# Mutating a minibinder against an arthropod Ig-like domain

The binder covered a patch of strands and loops on an Ig-like domain-containing protein from Mandibulata. The patch had a hydrophobic centre rich in isoleucine and valine, bordered by polar and positively charged side chains. Every structure and binding effect described here was inferred by computation, and none was measured.

Target sequence: MASILPEFMETVSNKTVPIGREAILSCVVNHLGKHKVAWVKVDTQTILTIHNHVITRNYRITLTHSDHRYWHLHINNVQESDRGYYMCQINTVPMRSVQGYLEVV

Starting binder: QIEEETLLEERDVEDPETGSRARFRQYLRRERDPDSGRIVEYFVYELIDLDDVADITRFKIESKAR

The 66-residue binder laid four strands against the target's Ile47, Ile50 and Ile55, reaching Lys36, Gln45, His53 and Arg57 around them. Each mutant was made from, and compared with, the best design so far, called the reference. Mutations always refer to the binder.

## 1. Arg11→Gln

Arg11, on the first strand, hydrogen-bonded to the backbone of target Ile55 and lay against Ile55 and the like-charged Arg57. Predicted affinity decreased. Glutamine kept the hydrogen bond but lost the packing, suggesting that arginine's long side chain was worth the nearby repulsion.

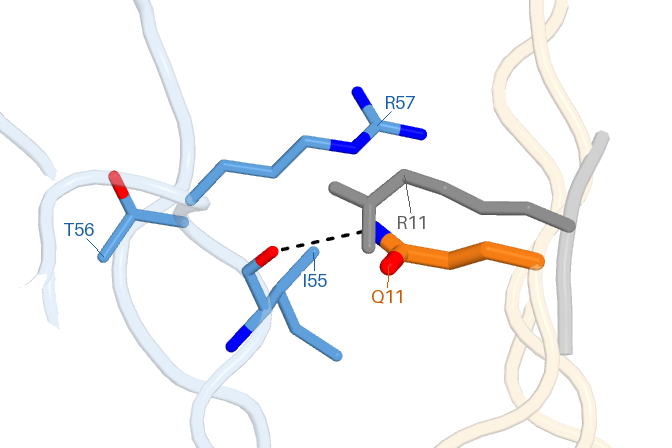
Arg11→Gln beside target Ile55, Thr56 and Arg57, with the old side chain gray, the new one orange and target residues blue. The close-ups each come from a single predicted structure, whose polar contacts are dashed; the discussion ignores those that don't recur across predictions.

## 2. Asp15→Leu

Asp15, further along that strand, only grazed target Asn52 and His53. The mutant was predicted to bind far more weakly. It could not be placed reliably on the target, so the cause was unclear, though leucine may have suited this polar edge poorly.

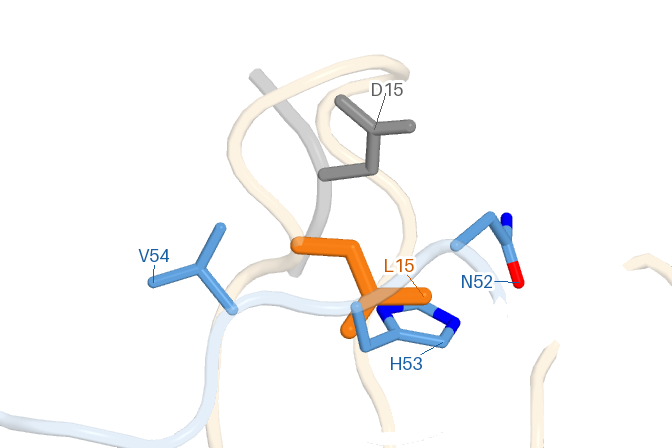
Asp15→Leu laid onto the reference pose, near target Asn52, His53 and Val54.

## 3. Arg21→Lys

On the second strand, Arg21 made marginal contact with target His53. Predicted affinity was essentially unchanged, and the reference stayed. Lysine preserved the charge and made no lasting contact, as would fit a peripheral position.

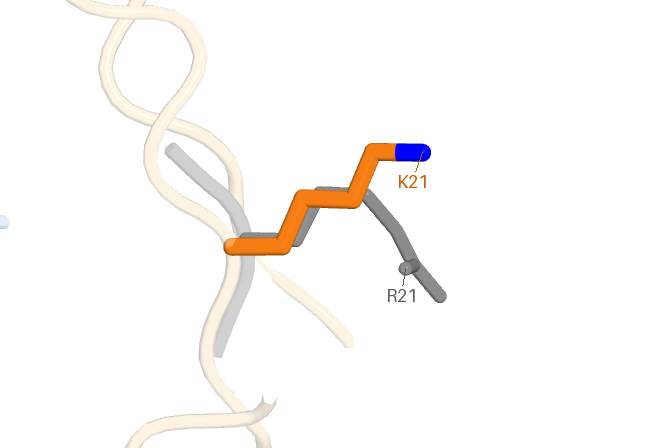
Arg21→Lys, with no target residue near enough to draw.

## 4. Phe59→Tyr

Phe59, on the fourth strand, nestled among target Lys36, Val37, Ala38, Ile47, Ile50, Gln89, Ile90 and Asn91. Predicted affinity fell sharply. Tyrosine hydrogen-bonded to the backbone of Lys36 but no longer packed against Lys36, Val37, Gln89 or Ile90, and binder Val13 and Phe24 also lost contacts. Accommodating the hydroxyl probably displaced a closely fitted ring.

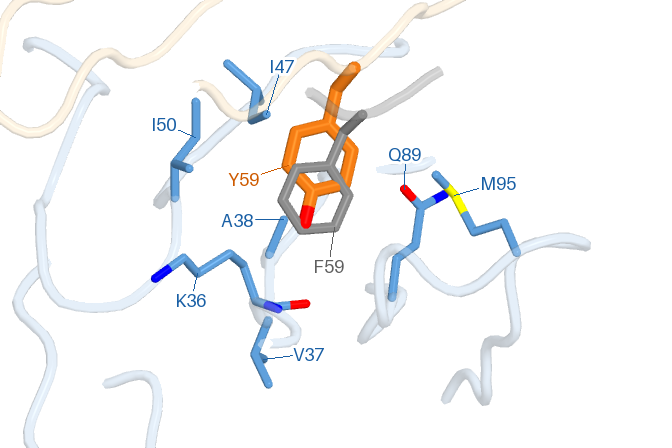
Phe59→Tyr among target Lys36, Val37, Ala38, Ile47, Ile50, Gln89 and Met95.

## 5. Arg11→Glu

This mutation reversed the charge of Arg11, which touched target Ile55 and Arg57. The mutant was predicted to bind more weakly. Glutamate formed a salt bridge with Arg57 but gave up the backbone hydrogen bond and the packing, which apparently mattered more than charge complementarity.

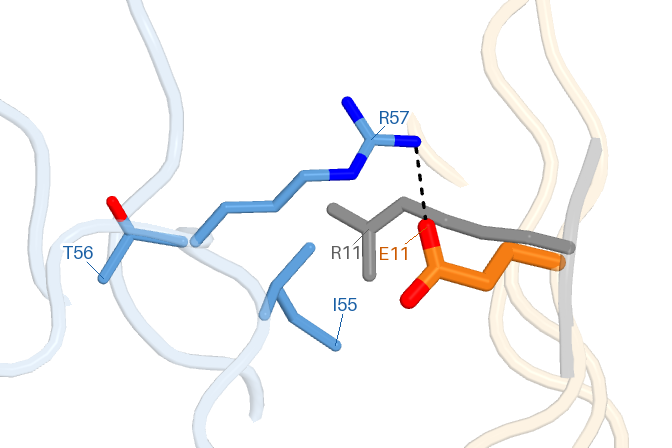
Arg11→Glu beside target Ile55, Thr56 and Arg57.

## 6. Glu9→Trp and Phe59→Gln

Glu9, on the first strand, formed a salt bridge with target Arg57, while Phe59 filled the pocket around target Ala38. A large decrease in predicted affinity followed. No reliable pose emerged. Removing the charge pair or making the pocket residue polar could each have been responsible.

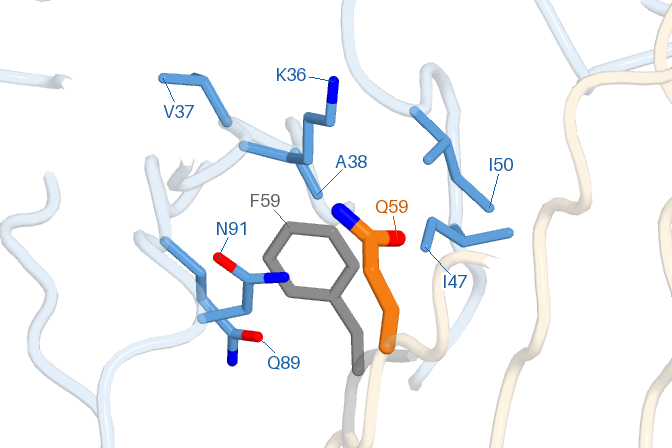
Phe59→Gln laid onto the reference pose, near target Lys36, Ala38, Ile47, Ile50 and Asn91.

## 7. Leu47→Met

Leu47, on the third strand, rested against target Ile50 and His53. Predicted affinity held steady, so leucine was retained. Methionine reached the same partners, suggesting that either medium-sized hydrophobic side chain would serve.

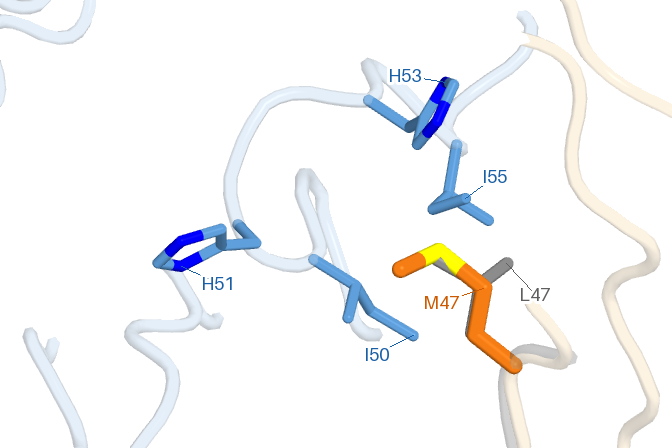
Leu47→Met beside target Ile50, His51, His53 and Ile55.

## 8. Glu62→Arg and Ser63→Arg

Glu62, on the fourth strand, used its backbone to hydrogen-bond to target Gln45, and Ser63, in the following loop, brushed the same residue. Predicted affinity increased, and this mutant became the reference.

Both arginines only skimmed Gln45. Binder Lys64 now made a backbone hydrogen bond to it, and binder Phe59 reached target Met95. The added positive charge might have suited nearby target Asp43, but no salt bridge appeared. The contacts did not clearly explain the gain, and neither mutation could be credited alone.

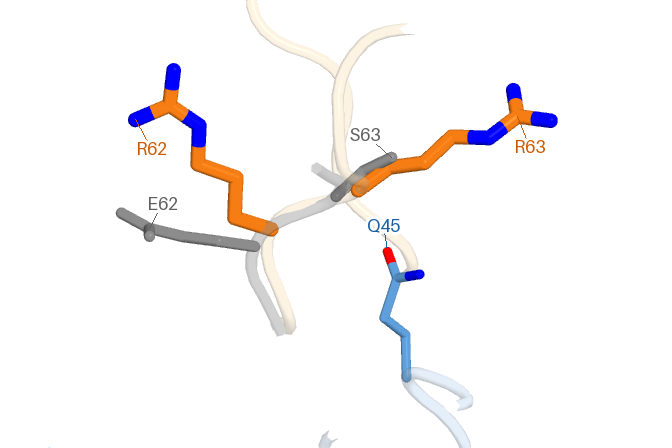
Glu62→Arg and Ser63→Arg near target Gln45.

## 9. Thr57→Trp

Thr57, on the fourth strand, sat against target Lys36 and Ile50. With tryptophan there, the binder was predicted to bind more weakly. The new ring touched Lys36 and Asn91 but left Ile50, while binder Phe59 lost target Val37, Ile47 and Ile90. The added bulk probably unseated the neighbouring phenylalanine.

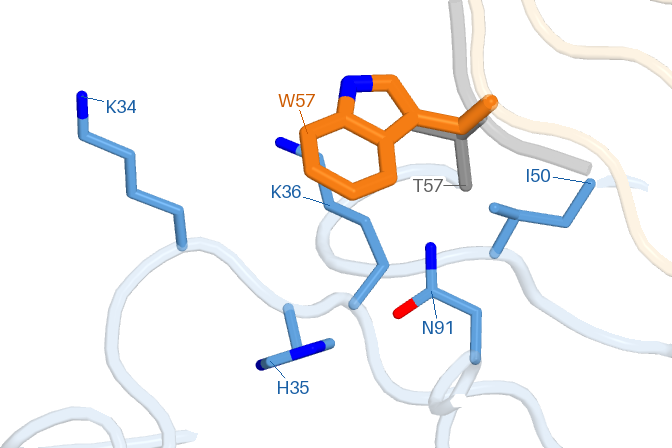
Thr57→Trp near target Lys34, His35, Lys36, Ile50 and Asn91.

## 10. Arg11→Ile

In the current reference, Arg11 still hydrogen-bonded to target Ile55 and leaned on Arg57. Predicted affinity dropped steeply. Isoleucine hardly reached either residue, presumably because it was too short, and its side chain could not donate a hydrogen bond.

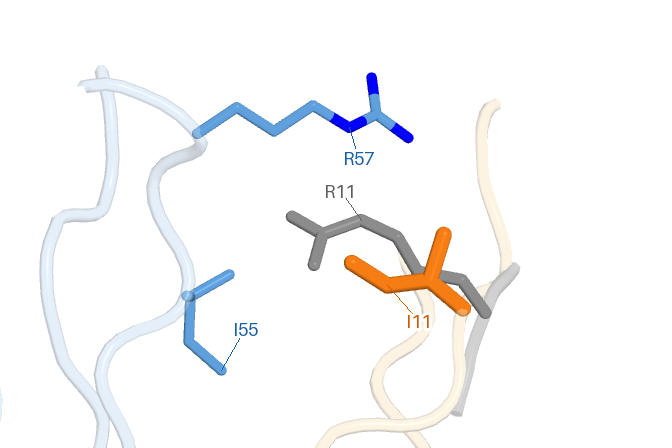
Arg11→Ile beside target Ile55 and Arg57.

## 11. Arg11→Ala and Phe43→Pro

These mutations replaced Arg11, the partner of target Ile55 and Arg57, and third-strand Phe43, which lay against target Gln45. The mutant was predicted to bind much more weakly. Its pose was uncertain. Alanine lacked arginine's reach and proline tends to disrupt strands, so either could have contributed.

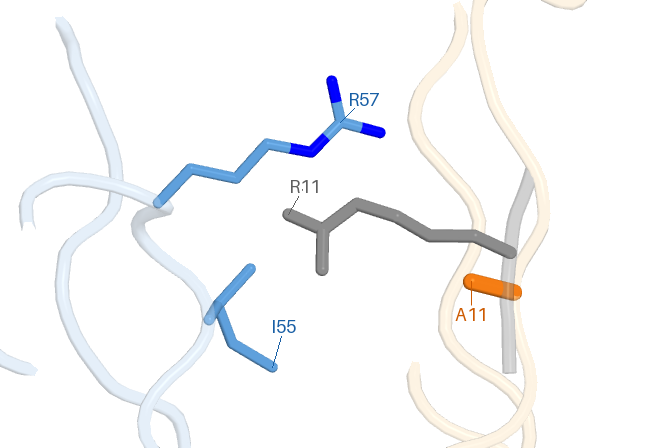
Arg11→Ala near target Ile55 and Arg57.

## 12. Leu47→Tyr and Lys64→Leu

Leu47 contacted target Ile50 and His53, while loop residue Lys64 packed against target Gln45 and bonded to it through the backbone. Predicted affinity decreased. Both replacements kept those contacts, and tyrosine added hydrogen bonds to target Asn52 and His53. However, binder Thr57 lost target Ile50, and binder Phe59 lost Met95. Crowding by tyrosine or removal of lysine's charge might have outweighed the new bonds.

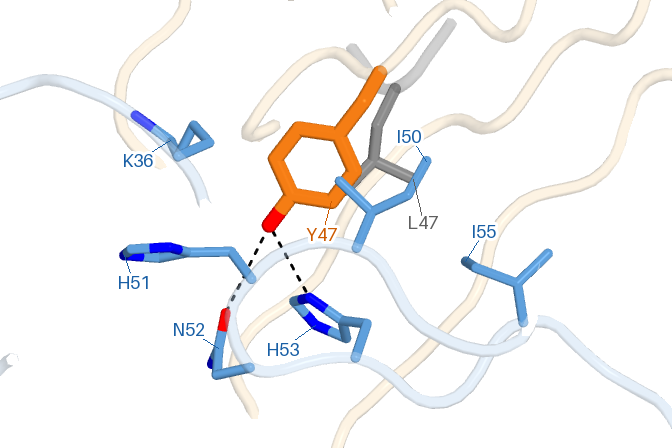
Leu47→Tyr near target Ile50, His51, Asn52, His53 and Ile55.

## 13. Arg11→Tyr and Asp55→Asn

Arg11 spanned target Ile55 and Arg57, and loop residue Asp55 by now only brushed target Lys36. The mutant was predicted to bind about as tightly as the reference and was not carried forward.

Tyrosine reproduced both the hydrogen bond to the Ile55 backbone and the packing against Arg57, while asparagine made no persistent contact. Position 11 thus seemed to need reach and a hydrogen-bond donor more than charge, although the two mutations could have offset each other.

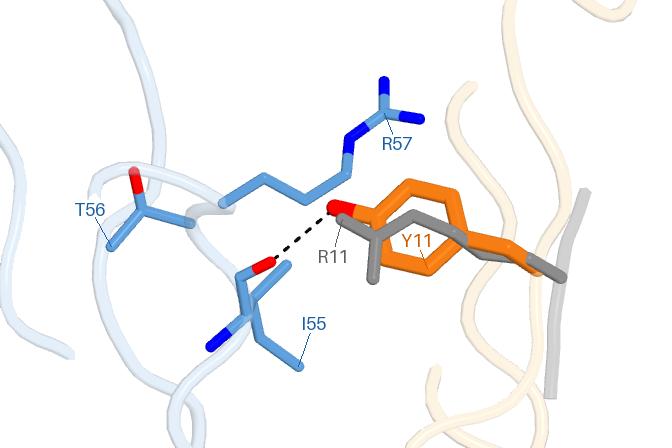
Arg11→Tyr beside target Ile55, Thr56 and Arg57.

## 14. Lys60→Arg

Lys60, on the fourth strand, lightly touched target Gln89 and Met95. Predicted affinity did not appreciably change, and lysine stayed. Arginine merely grazed Gln89. Binder Phe59 lost target Met95, suggesting that this contact counted for little.

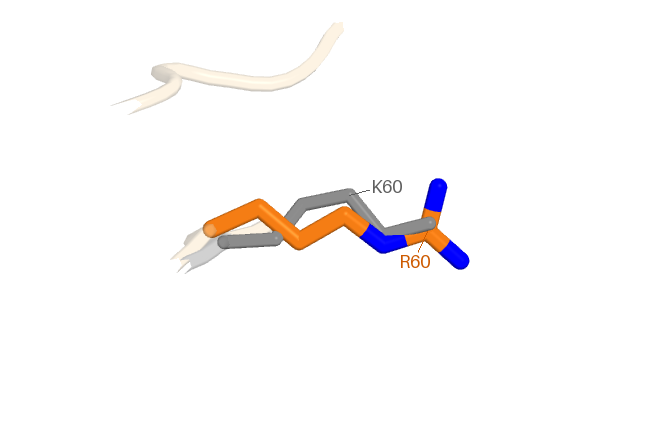
Lys60→Arg, with no target residue within drawing distance.

## 15. Tyr45→Trp

Tyr45, on the third strand, hydrogen-bonded to the backbone of target Gln45 and touched Ile47. The mutant was predicted to bind more tightly and became the reference, retaining Arg62 and Arg63.

Tryptophan gave up the hydrogen bond but spread across target Val40, Gln45, Thr46 and Ile47. Binder Lys60 and Arg62 gained backbone hydrogen bonds to target Gln89 and Gln45, respectively. The broader ring probably covered this surface well enough to outweigh the packing lost by binder Phe59 and Ile61.

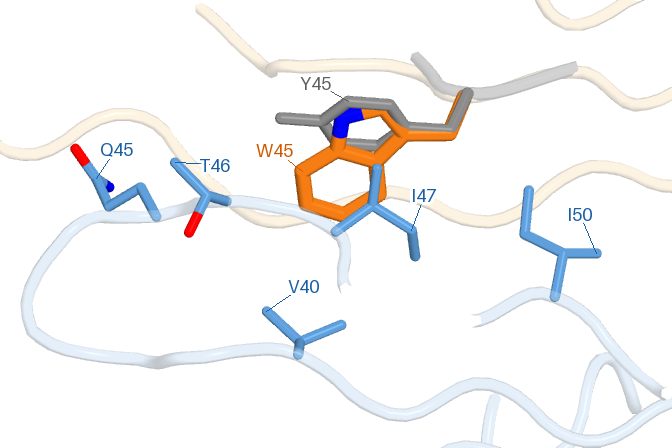
Tyr45→Trp among target Val40, Gln45, Thr46, Ile47 and Ile50.

## 16. Arg11→Gln and Glu14→Val

Arg11 again engaged target Ile55 and Arg57, and Glu14, on the same strand, just reached target His53. Predicted affinity decreased greatly. The pose shifted, and neither replacement held a stable contact. Binder Lys60 and Lys64 lost hydrogen bonds to target Gln89 and Asp43. Arg11→Gln alone had been milder in the starting design, so the valine or the changed background may have compounded the loss.

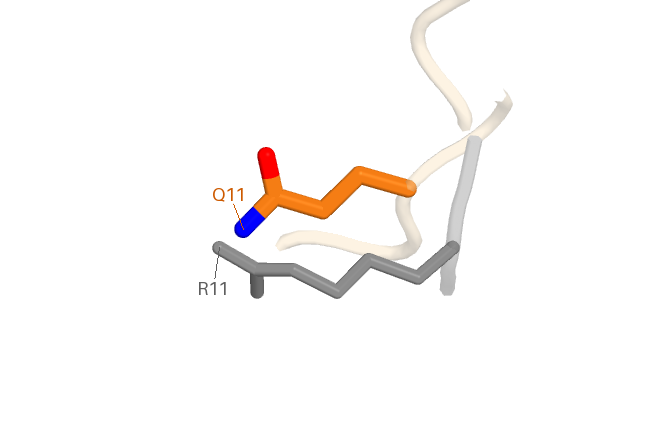
Arg11→Gln with the old binder laid onto the new pose and no target residue near enough to draw.

## 17. Phe24→Met and Phe59→Ile

Phe24, on the second strand, covered target Ile47, Ile50 and Ile55, and Phe59 occupied its pocket. The double mutant was predicted to bind more weakly. Methionine kept only Ile55, isoleucine touched only target Ala38, Ile47 and Ile50, and binder Trp45 lost some packing. Hydrophobicity without the rings' breadth appeared insufficient, though the two effects could not be separated.

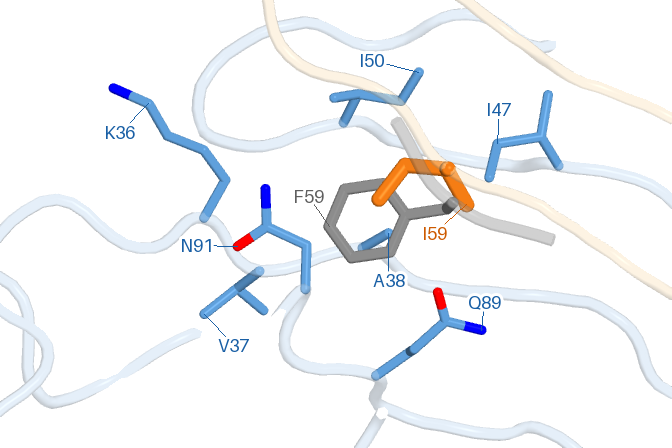
Phe59→Ile among target Lys36, Val37, Ala38, Ile47, Ile50, Gln89 and Asn91.

## 18. Ala22→Ser

Ala22, on the second strand, packed against target His53. Predicted affinity stayed about level, leaving the reference in place. Serine touched the histidine only faintly, suggesting that this small contact contributed little.

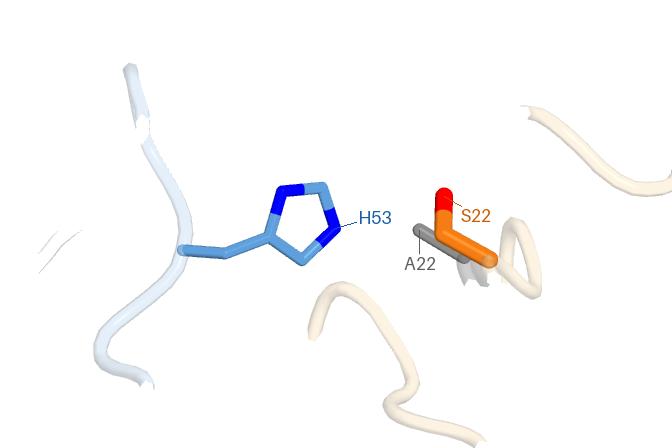
Ala22→Ser beside target His53.

## What the predictions favor

The best design was mutant 15, carrying Tyr45→Trp, Glu62→Arg and Ser63→Arg. It had a confidently modelled interface and was predicted to bind far more tightly than the starting design.

Final binder: QIEEETLLEERDVEDPETGSRARFRQYLRRERDPDSGRIVEYFVWELIDLDDVADITRFKIRRKAR

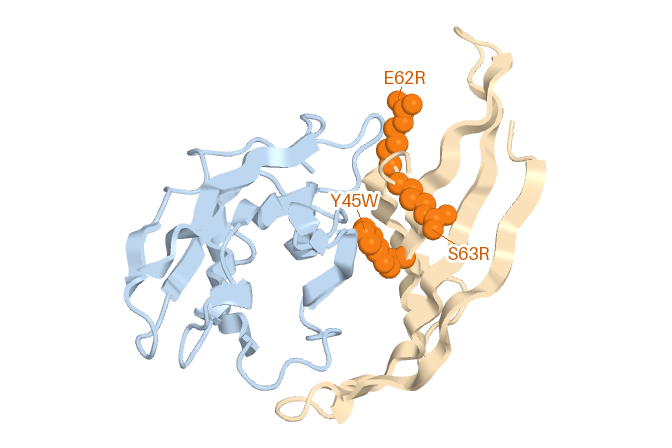
The final complex, with the target pale blue, the binder pale orange and the side chains changed by Tyr45→Trp, Glu62→Arg and Ser63→Arg as orange spheres.

The predictions favored well-fitted aromatic rings over the target's hydrophobic centre: binder Phe59 in the Ala38 pocket, Trp45 across target Val40 and Ile47, and probably Phe24 over the isoleucines. Leucine or methionine suited binder position 47.

At the rim, they favored a long hydrogen-bond donor at binder position 11, arginine or possibly tyrosine, able to reach the target's Ile55 backbone while packing against Arg57. They also favored keeping binder Asp15 near target Asn52, and the Arg62 and Arg63 pair near target Gln45. Binder Glu9 paired with target Arg57, but its contribution was never isolated.

The changes to avoid, by these predictions, were shorter side chains at binder position 11, leucine at 15, tryptophan at 57 and a hydroxyl on the ring at 59. A new hydrogen bond or salt bridge did not compensate when it displaced close packing.